Side-chain swaps in a minibinder against YrrM

The target was the predicted O-methyltransferase YrrM from Actinomycetes.

Target sequence: MDLVRAATLLAAEQRFAHSSVTAHGHLLRLLAGGVPAGGVIGETGTGCGVGLAWLTEGAPDGVRLVSIERDPERSAAAKALFEGRRNVTVHTGDWRDLREHGPFDLLSLDGGGHGKTPNAGFAEPGDWLKPGGTVVIDDFTPTTDWPPRHAGEVDHARLRWLDHPHLHATQIRLAPDLAVVIGTRRS

Starting binder sequence: GERRMTVRIRAVEVDGRRYITARVDYDDDEEKERLLARAPEPVFNWRRRPPGRPYNVLIFDIDEADISEEELAREFAEAVPSAVVELDDDDR

Predicted starting complex, target first:
């Protein structure tokens, strides 16, 4: 059984309610494939390991993957799923602790660091990404407005990424109800 | 100690392929081994590591195993008569 399928079935079994959009996973796999040997991929919010499974499938030989999950039960599940993959590490802890394993060539913010709420924090590109490194932030409402909007109001979290002085960033609609932000660190 | 084994069985479909997942929560490794000996060969057997109450998630490919949820529940109940075996279809 492939890793993505195993992770997806495990998440369903554990009733971990989250969007499991295949297009997002295909994007993660695609971006991971561009990381050079010796590079490092980071993820906040391991969950049951679905995103990490996509990243792992895409990553070339010689790439390290580090993911962090605050919930001990979810992190224990993900650790067991990735057992035996020496290039993949799952930590239990606060998302901020992931920074010590960076800076990253690719960073997926699917937990803390995305800036969507005051308590989520914001993973500053200058501190978290290598020069030329890429950040991906999931789960935005598609919009054609500028500045971007969510529920009729300016989406300040998305704008902070899209207008960040140290990123070249854009948003991509992956599905009728899903957009993502992708940014490459400029400086 | 006196906690009975519980088995939750669920049907799941991913990419047009059908699976059965069985979560087995247990205290006694010997009961778990008896259950595994009666099961068809799973395509995946995931085990939660200590600390805490151990459990396994068994995954069966329904098209290859040629077994139904009901048949699997019967096999598990026969393997460990004290177990509480449930069929769960909440994810439909």
């Amino acid at each position: 059984m492939d890793l993505v399928r195993a992770a997806t079935l495990l998440a369903a079994e554990q009733r971990f309610a989250h969007s499991s959009v295949t297009a997002h996973g295909h994007l993660l796999r695609l971006l991971a494939g561009g990381v050079p040997a010796g590079g490092v991929i980071g993820e906040t919010g391991t969950g049951c390991g679905v995103g990490l499974a996509w990243l792992t499938e895409g990553a070339p030989d010689g790439v390290r993957l580090v993911s962090i999950e605050r919930d001990p039960e979810r992190s224990a599940a993900a650790k067991a799923l990735f057992e035996g993959r020496r290039n993949v590490t799952v930590h239990t802890g606060d998302w901020r602790d992931l920074r010590e394993h960076g800076p990253f060539d690719l960073l997926s913010l699917d937990g803390g660091g995305h800036g969507k709420t005051p308590n989520a924090g914001f993973a500053e590109p200058g501190d978290w990404l290598k020069p030329g490194g890429t950040v991906v932030i999931d789960d935005f409402t598609p919009t054609t407005d500028w500045p971007p909007r969510h529920a009729g109001e300016v989406d300040h979290a998305r704008l902070r990424w899209l207008d960040h002085p140290h990123l070249h960033a854009t948003q991509i609609r992956l599905a009728p109800d899903l957009a993502v932000v992708i940014g490459t660190r400029r400086s | 100690g006196e906690r009975r084994m519980t088995v939750r069985i669920r049907a799941v479909e991913v990419d047009g392929r059908r699976y059965i997942t069985a979560r087995v929560d247990y205290d006694d490794d010997e009961e778990k081994e008896r259950l595994l000996a009666r099961a068809p060969e799973p395509v995946f057997n995931w085990r939660r590591r200590p600390p805490g109450r151990p459990y396994n998630v068994l995954i069966f490919d329904i098209d290859e195993a040629d077994i139904s949820e009901e048949e699997l529940a019967r096999e598990f109940a026969e393997a460990v008569p004290s177990a509480v075996v449930e069929l769960d279809d909440d994810d439909r």

Every complex described here was modeled, and every binding outcome was predicted from those models rather than measured.

The first candidate carried T21I, on the binder's second strand, where the threonine rested against target E13. It ranked lower than the starting design, which remained the baseline. The model could not place it reliably, leaving no contacts to interpret. A small polar side chain may have suited the neighboring glutamate better than isoleucine did.

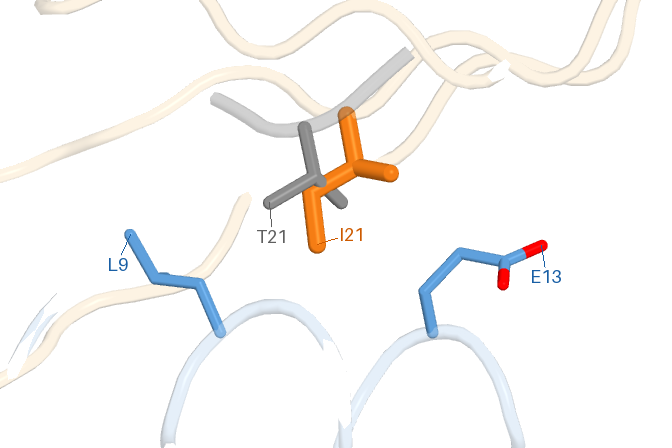
T21I beside target L9 and E13, with the old side chain in gray, the new one in orange and target residues in blue. In every panel, a dashed line is a polar contact in that particular model; some don't hold up in repeat predictions, and the text doesn't count them.

P40I+F60I changed a loop proline and a fourth-strand phenylalanine, neither in steady contact with the target. Computed binding went down, and no dependable complex emerged. Interface contacts did not explain this, though either swap might have disturbed the binder's own fold.

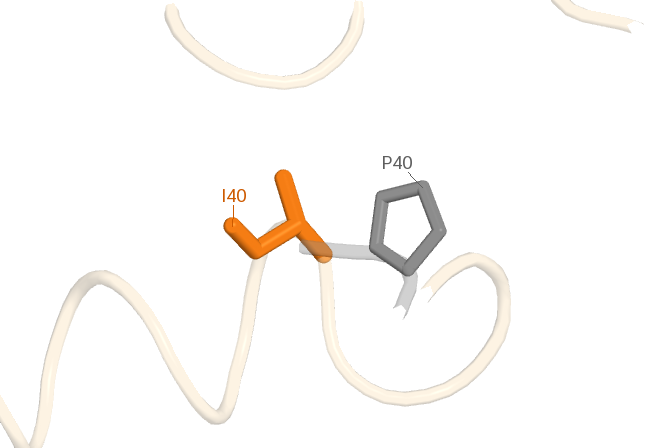
P40I laid onto the baseline's pose, with no target residue near enough to draw.

In Y19F+W46V, two aromatic residues changed. Binder Y19, on the second strand, touched target M1, R5 and L9 and hydrogen-bonded to R5. Binder W46, on the third, lay against target L10, A77, A80 and L81 and hydrogen-bonded to the A77 backbone. The candidate ranked about level with the baseline and was not kept. The phenylalanine retained its neighbors without the hydrogen bond, the valine reached only target L10 and A80, and binder I59 lost target M1. The swaps could have been individually neutral or could have offset each other.

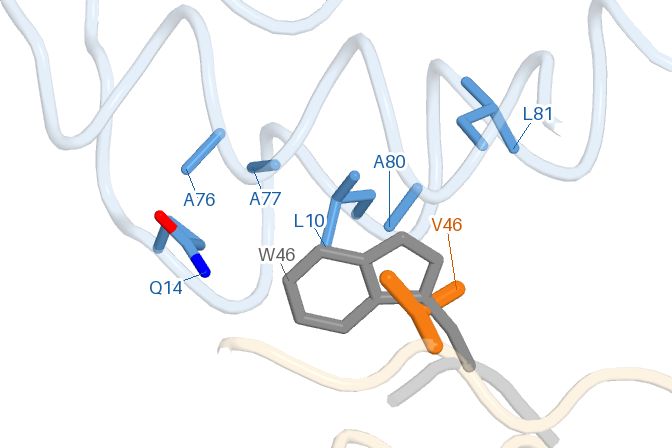
W46V with target L10, Q14, A76, A77, A80 and L81.

T21D+R23L replaced two second-strand residues that both leaned on target E13. By the model, this candidate was less likely to bind, and its placement was uncertain. Adding a negative charge and removing a positive one beside a glutamate plausibly caused repulsion, although neither swap was tested alone.

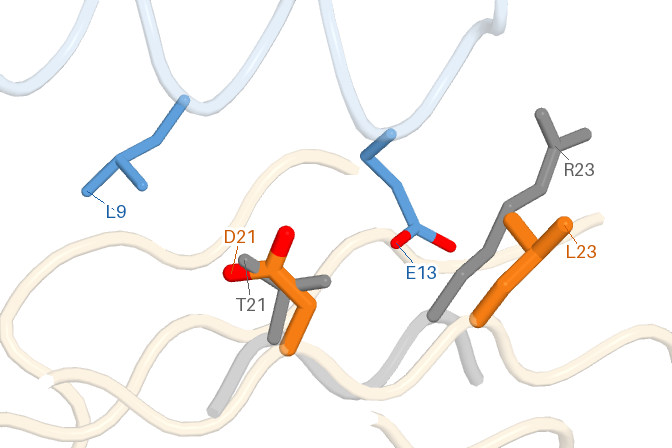
T21D+R23L near target L9 and E13.

Next came W46V alone, removing the tryptophan that spanned target L10, A77, A80 and L81. It ranked higher and became the baseline. The valine touched only target A80, and binder I59 again lost target M1, so the contacts offered no clear reason for the gain. Since the same swap had brought no gain alongside Y19F, the hydroxyl of binder Y19 was probably useful in that setting.

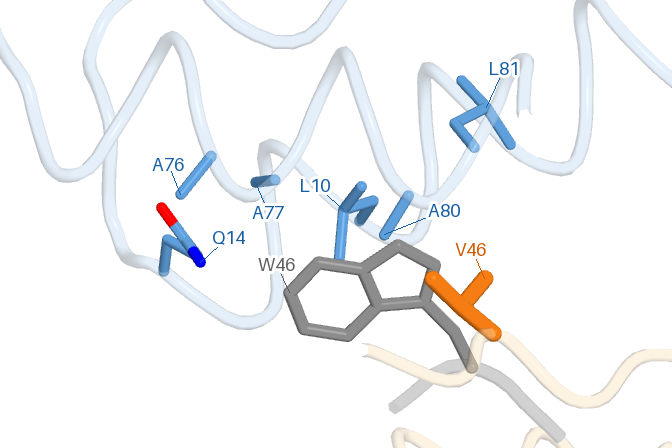
W46V among target L10, Q14, A76, A77, A80 and L81.

V14D+Y55K altered the first and fourth strands. Binder V14 sat against target T8 and L9 and made a backbone hydrogen bond to R5, while binder Y55 only grazed target A76 and A77. Computed binding fell sharply, and the model found no convincing arrangement. Burying a charged aspartate against leucine would be costly, but the loss of the tyrosine may also have contributed.

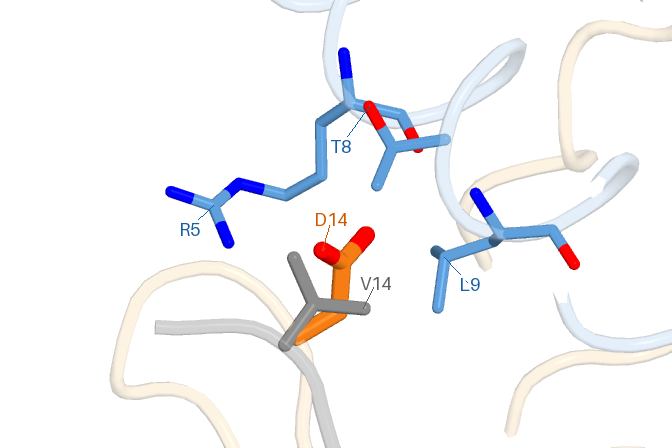
V14D laid onto the baseline's pose, beside target R5, T8 and L9.

V46W+R48V restored the tryptophan and shortened a nearby side chain on the third strand. In the baseline, binder V46 touched target A80 and binder R48 touched target A76. The candidate ranked far higher and became the new baseline. The tryptophan now covered target A6, L10, A80 and L81, and the new valine fitted against A76 and A77. Binder P51 reached target P72, binder Y55 hydrogen-bonded to target Q14, and binder F44 traded target L81 for L9, while binder V12 lost target A12.

This candidate differed from the starting design only by R48V and ranked far above it too, which isolated the valine's benefit when tryptophan was present. Valine favors strands, and its compact nonpolar shape probably matched the alanine-rich helix better than a long, charged arginine, even one that had originally formed a salt bridge with target E73.

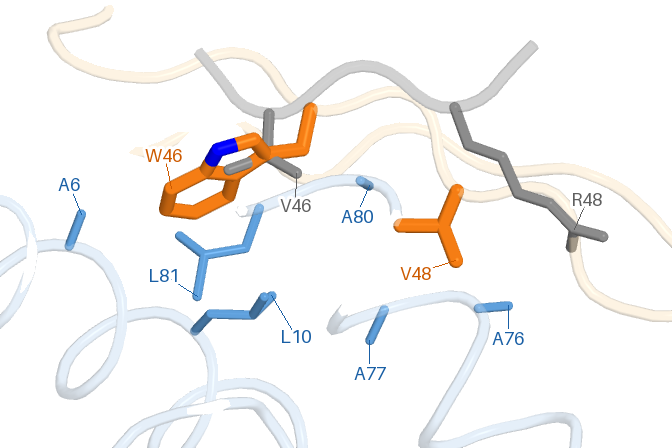
V46W+R48V with target A6, L10, A76, A77, A80 and L81.

R10E reversed a charge on the first strand. Binder R10 hydrogen-bonded to the backbone of target E13 and lay against E13 and R15, close to the latter's positive charge. Computed binding hardly moved, and the baseline stayed. The glutamate formed a salt bridge with target R15, while binder R8 took over both the backbone bond and the like-charge encounter. That exchange may have canceled any benefit.

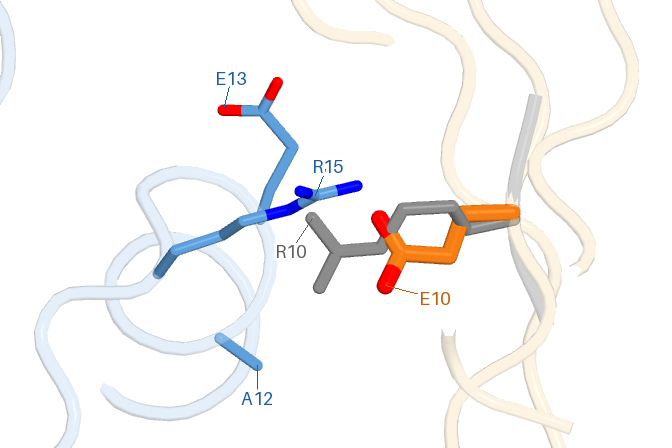
R10E beside target A12, E13 and R15.

V14T+P50Y changed the binder valine next to target T8 and L9, along with a loop proline that brushed target E73 and A76. It ranked far worse. The threonine kept only target L9, although the tyrosine spread over P72, E73 and A76. A polar group at binder position 14 may have been unwelcome, as with V14D, or the loop may have needed proline's rigidity. Added contacts did not guarantee a better rank.

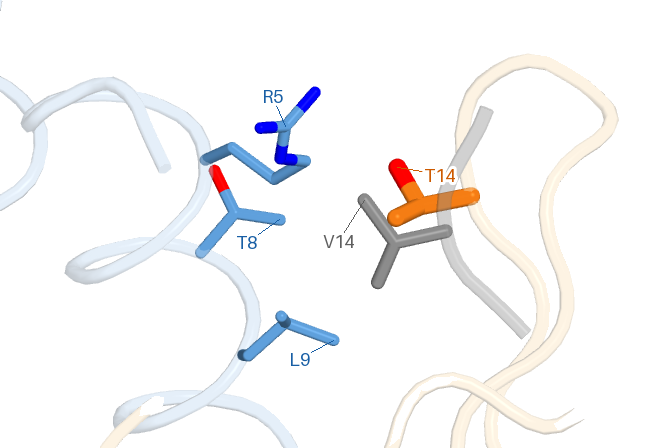
V14T with target R5, T8 and L9.

R10M+R17V removed two binder arginines, the first lying against target E13 and R15 and the second, on the second strand, just reaching target R5. The ranking was essentially unchanged, so neither swap was kept. The methionine touched target E13, the valine made no lasting contact, and binder R8 again supplied the backbone hydrogen bond. Neither arginine seemed essential.

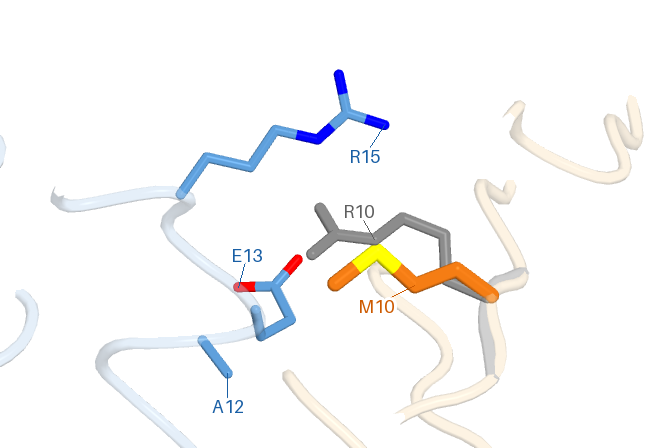
R10M near target A12, E13 and R15.

R10D put a short acidic side chain in place of the arginine beside target E13 and R15. The model rated it about as likely to bind as the baseline, which was retained. The aspartate paired with target R15, but binder R8 also brought its positive charge near that residue, perhaps offsetting the attraction.

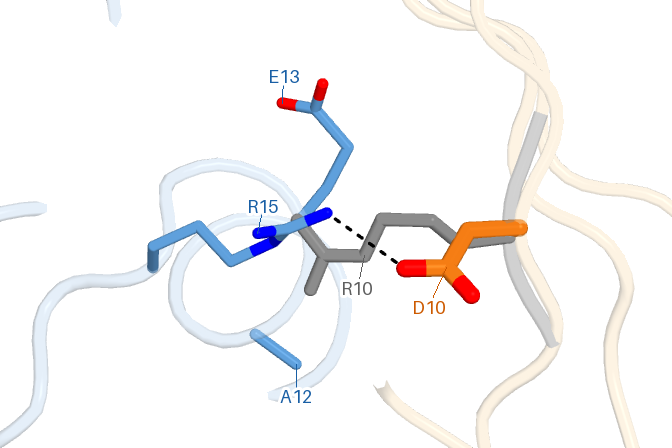
R10D with target A12, E13 and R15.

R10L+D88P replaced the same arginine and also binder D88, a fifth-strand residue that formed a salt bridge with target R15. Computed binding held steady, and the baseline stood. The leucine rested on target E13, binder R8 bonded to that residue's backbone, and the proline had no regular partner. The lost salt bridge apparently mattered little, as is common for charge pairs exposed to water.

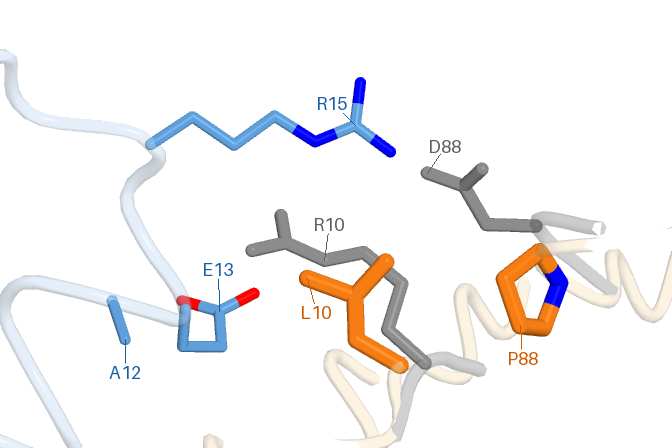
R10L+D88P beside target A12, E13 and R15.

F44L+R49V changed a third-strand phenylalanine that covered target M1, A6 and L9 and a loop arginine that skimmed target A76 and E83. It ranked about the same and was set aside. The leucine kept target M1 and A6, and the valine grazed A76. Binder V57 lost target L10, while binder V14 gained a backbone hydrogen bond to target R5. A smaller hydrophobic residue seemed adequate at binder position 44.

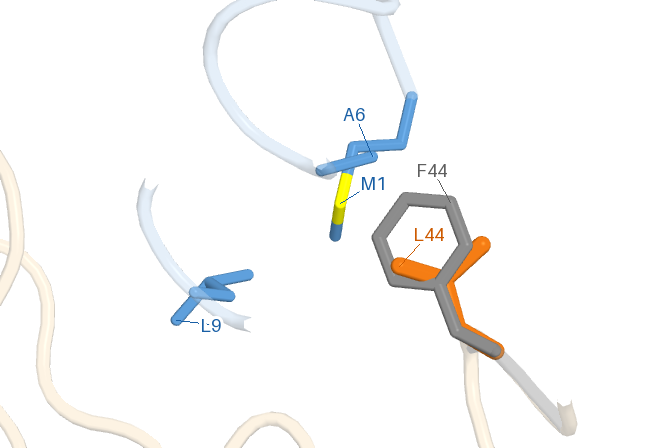
F44L with target M1, A6 and L9.

R23K+R47E involved two strand arginines with only glancing contacts, binder R23 with target E13 and Q14, and binder R47 with target A80. Computed binding went down. The lysine settled against target E13, and the glutamate remained marginal. Binder W46 gained a hydrogen bond to the target A77 backbone and binder P50 met target E73, but binder Y55, F44 and V57 lost their contacts with target Q14, L9 and E13, respectively. The pair may have shifted how the whole sheet sat on the target.

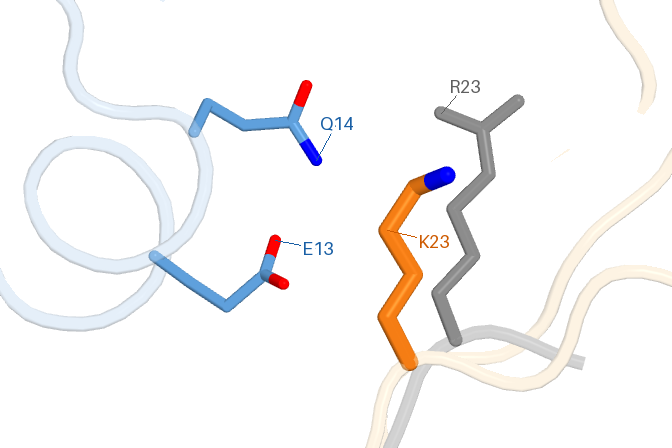
R23K near target E13 and Q14.

I59D+D88W replaced a fourth-strand isoleucine lying on target L9 and the aspartate paired with target R15. This candidate was much less likely to bind, by the model, and could not be positioned with confidence. Because losing the aspartate had been tolerated earlier, the likelier cause was a charge placed against target L9, though the bulky tryptophan could not be excluded.

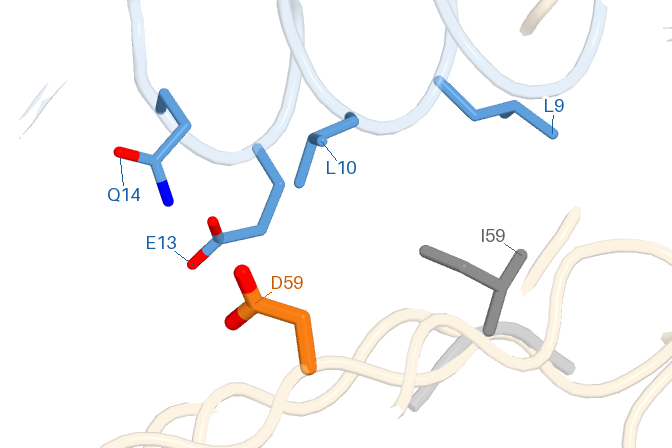
I59D laid onto the baseline's pose, with target L9, L10, E13 and Q14.

F44M+P50N revisited the phenylalanine over target M1, A6 and L9 and the proline at the edge of target E73 and A76. The rank showed no real change, and the swaps were not carried forward. The methionine held only target M1, and the asparagine stayed as peripheral as the proline. Again binder V57 lost target L10 and binder V14 gained a backbone bond to target R5. Proline thus appeared dispensable, suggesting that the drop with V14T+P50Y had come from the threonine or from tyrosine's bulk.

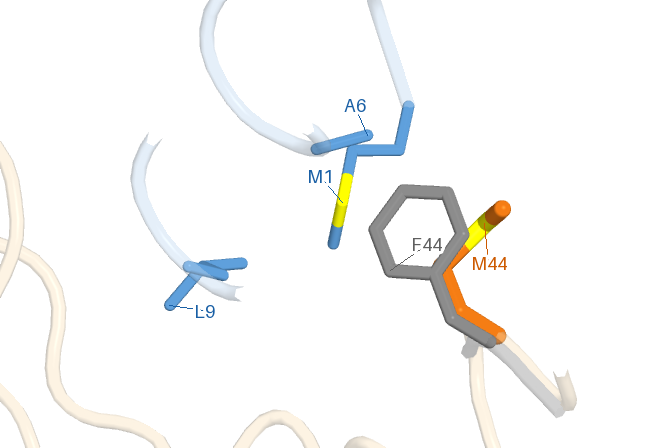
F44M beside target M1, A6 and L9.

Y55V removed the fourth-strand tyrosine that hydrogen-bonded to target Q14. Computed binding dropped steeply. The valine made no steady contact, and a new salt bridge between binder R23 and target E73 did not compensate. This single swap showed the tyrosine's importance in the model, probably because it combined a long reach with a hydrogen-bonding tip.

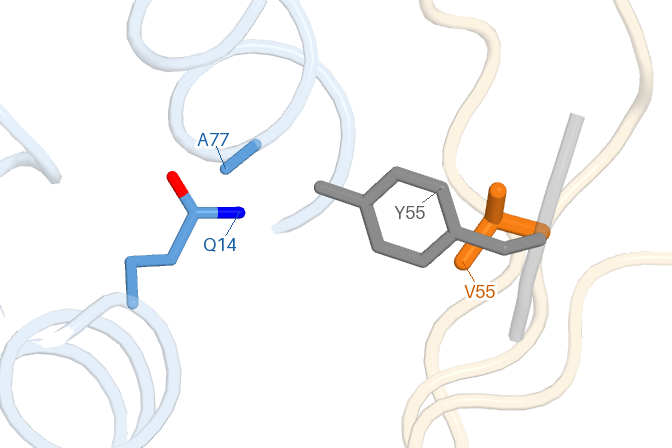
Y55V with target Q14 and A77.

The best design overall was the candidate made by V46W+R48V. It ranked far above the starting design, had a confidently predicted interface, and carried R48V as its only net change.

Final binder sequence: GERRMTVRIRAVEVDGRRYITARVDYDDDEEKERLLARAPEPVFNWRVRPPGRPYNVLIFDIDEADISEEELAREFAEAVPSAVVELDDDDR

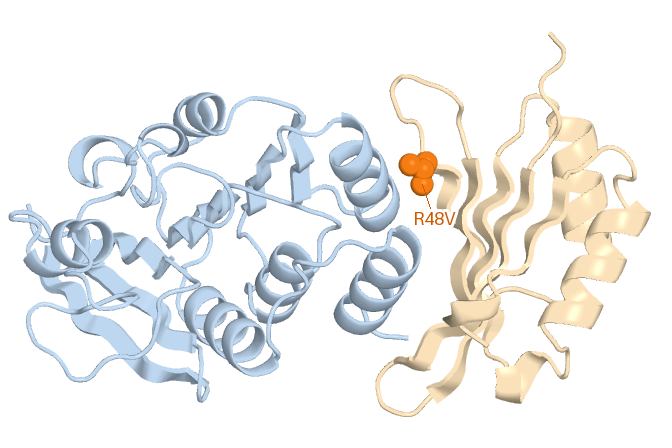
The whole final complex, with the target in pale blue, the binder in pale orange and the R48V side chain as orange spheres.

The predictions favored a largely nonpolar sheet face laid across the target's helices. The clearest preferences were a compact hydrophobic residue at binder position 48, against target A76 and A77, and tyrosine at binder position 55, reaching target Q14. Binder W46 covered target A6, L10, A80 and L81 in the best design, although valine had ranked higher there while position 48 was arginine. Around target L9, the model appeared to prefer nonpolar binder V14 and I59 together with Y19, on evidence from paired swaps. Binder position 44 accepted phenylalanine, leucine or methionine, and position 21 did best with threonine beside target E13.

The predictions argued against shortening binder Y55 to valine, putting isoleucine at binder position 21 and, less directly, placing polar or charged groups against target L9. Paired swaps at binder P40 and F60, or R23 and R47, also lowered computed binding despite little or no contact with the target. Binder position 10 tolerated basic, acidic and nonpolar side chains, and adding salt bridges to target R15 brought no predicted gain.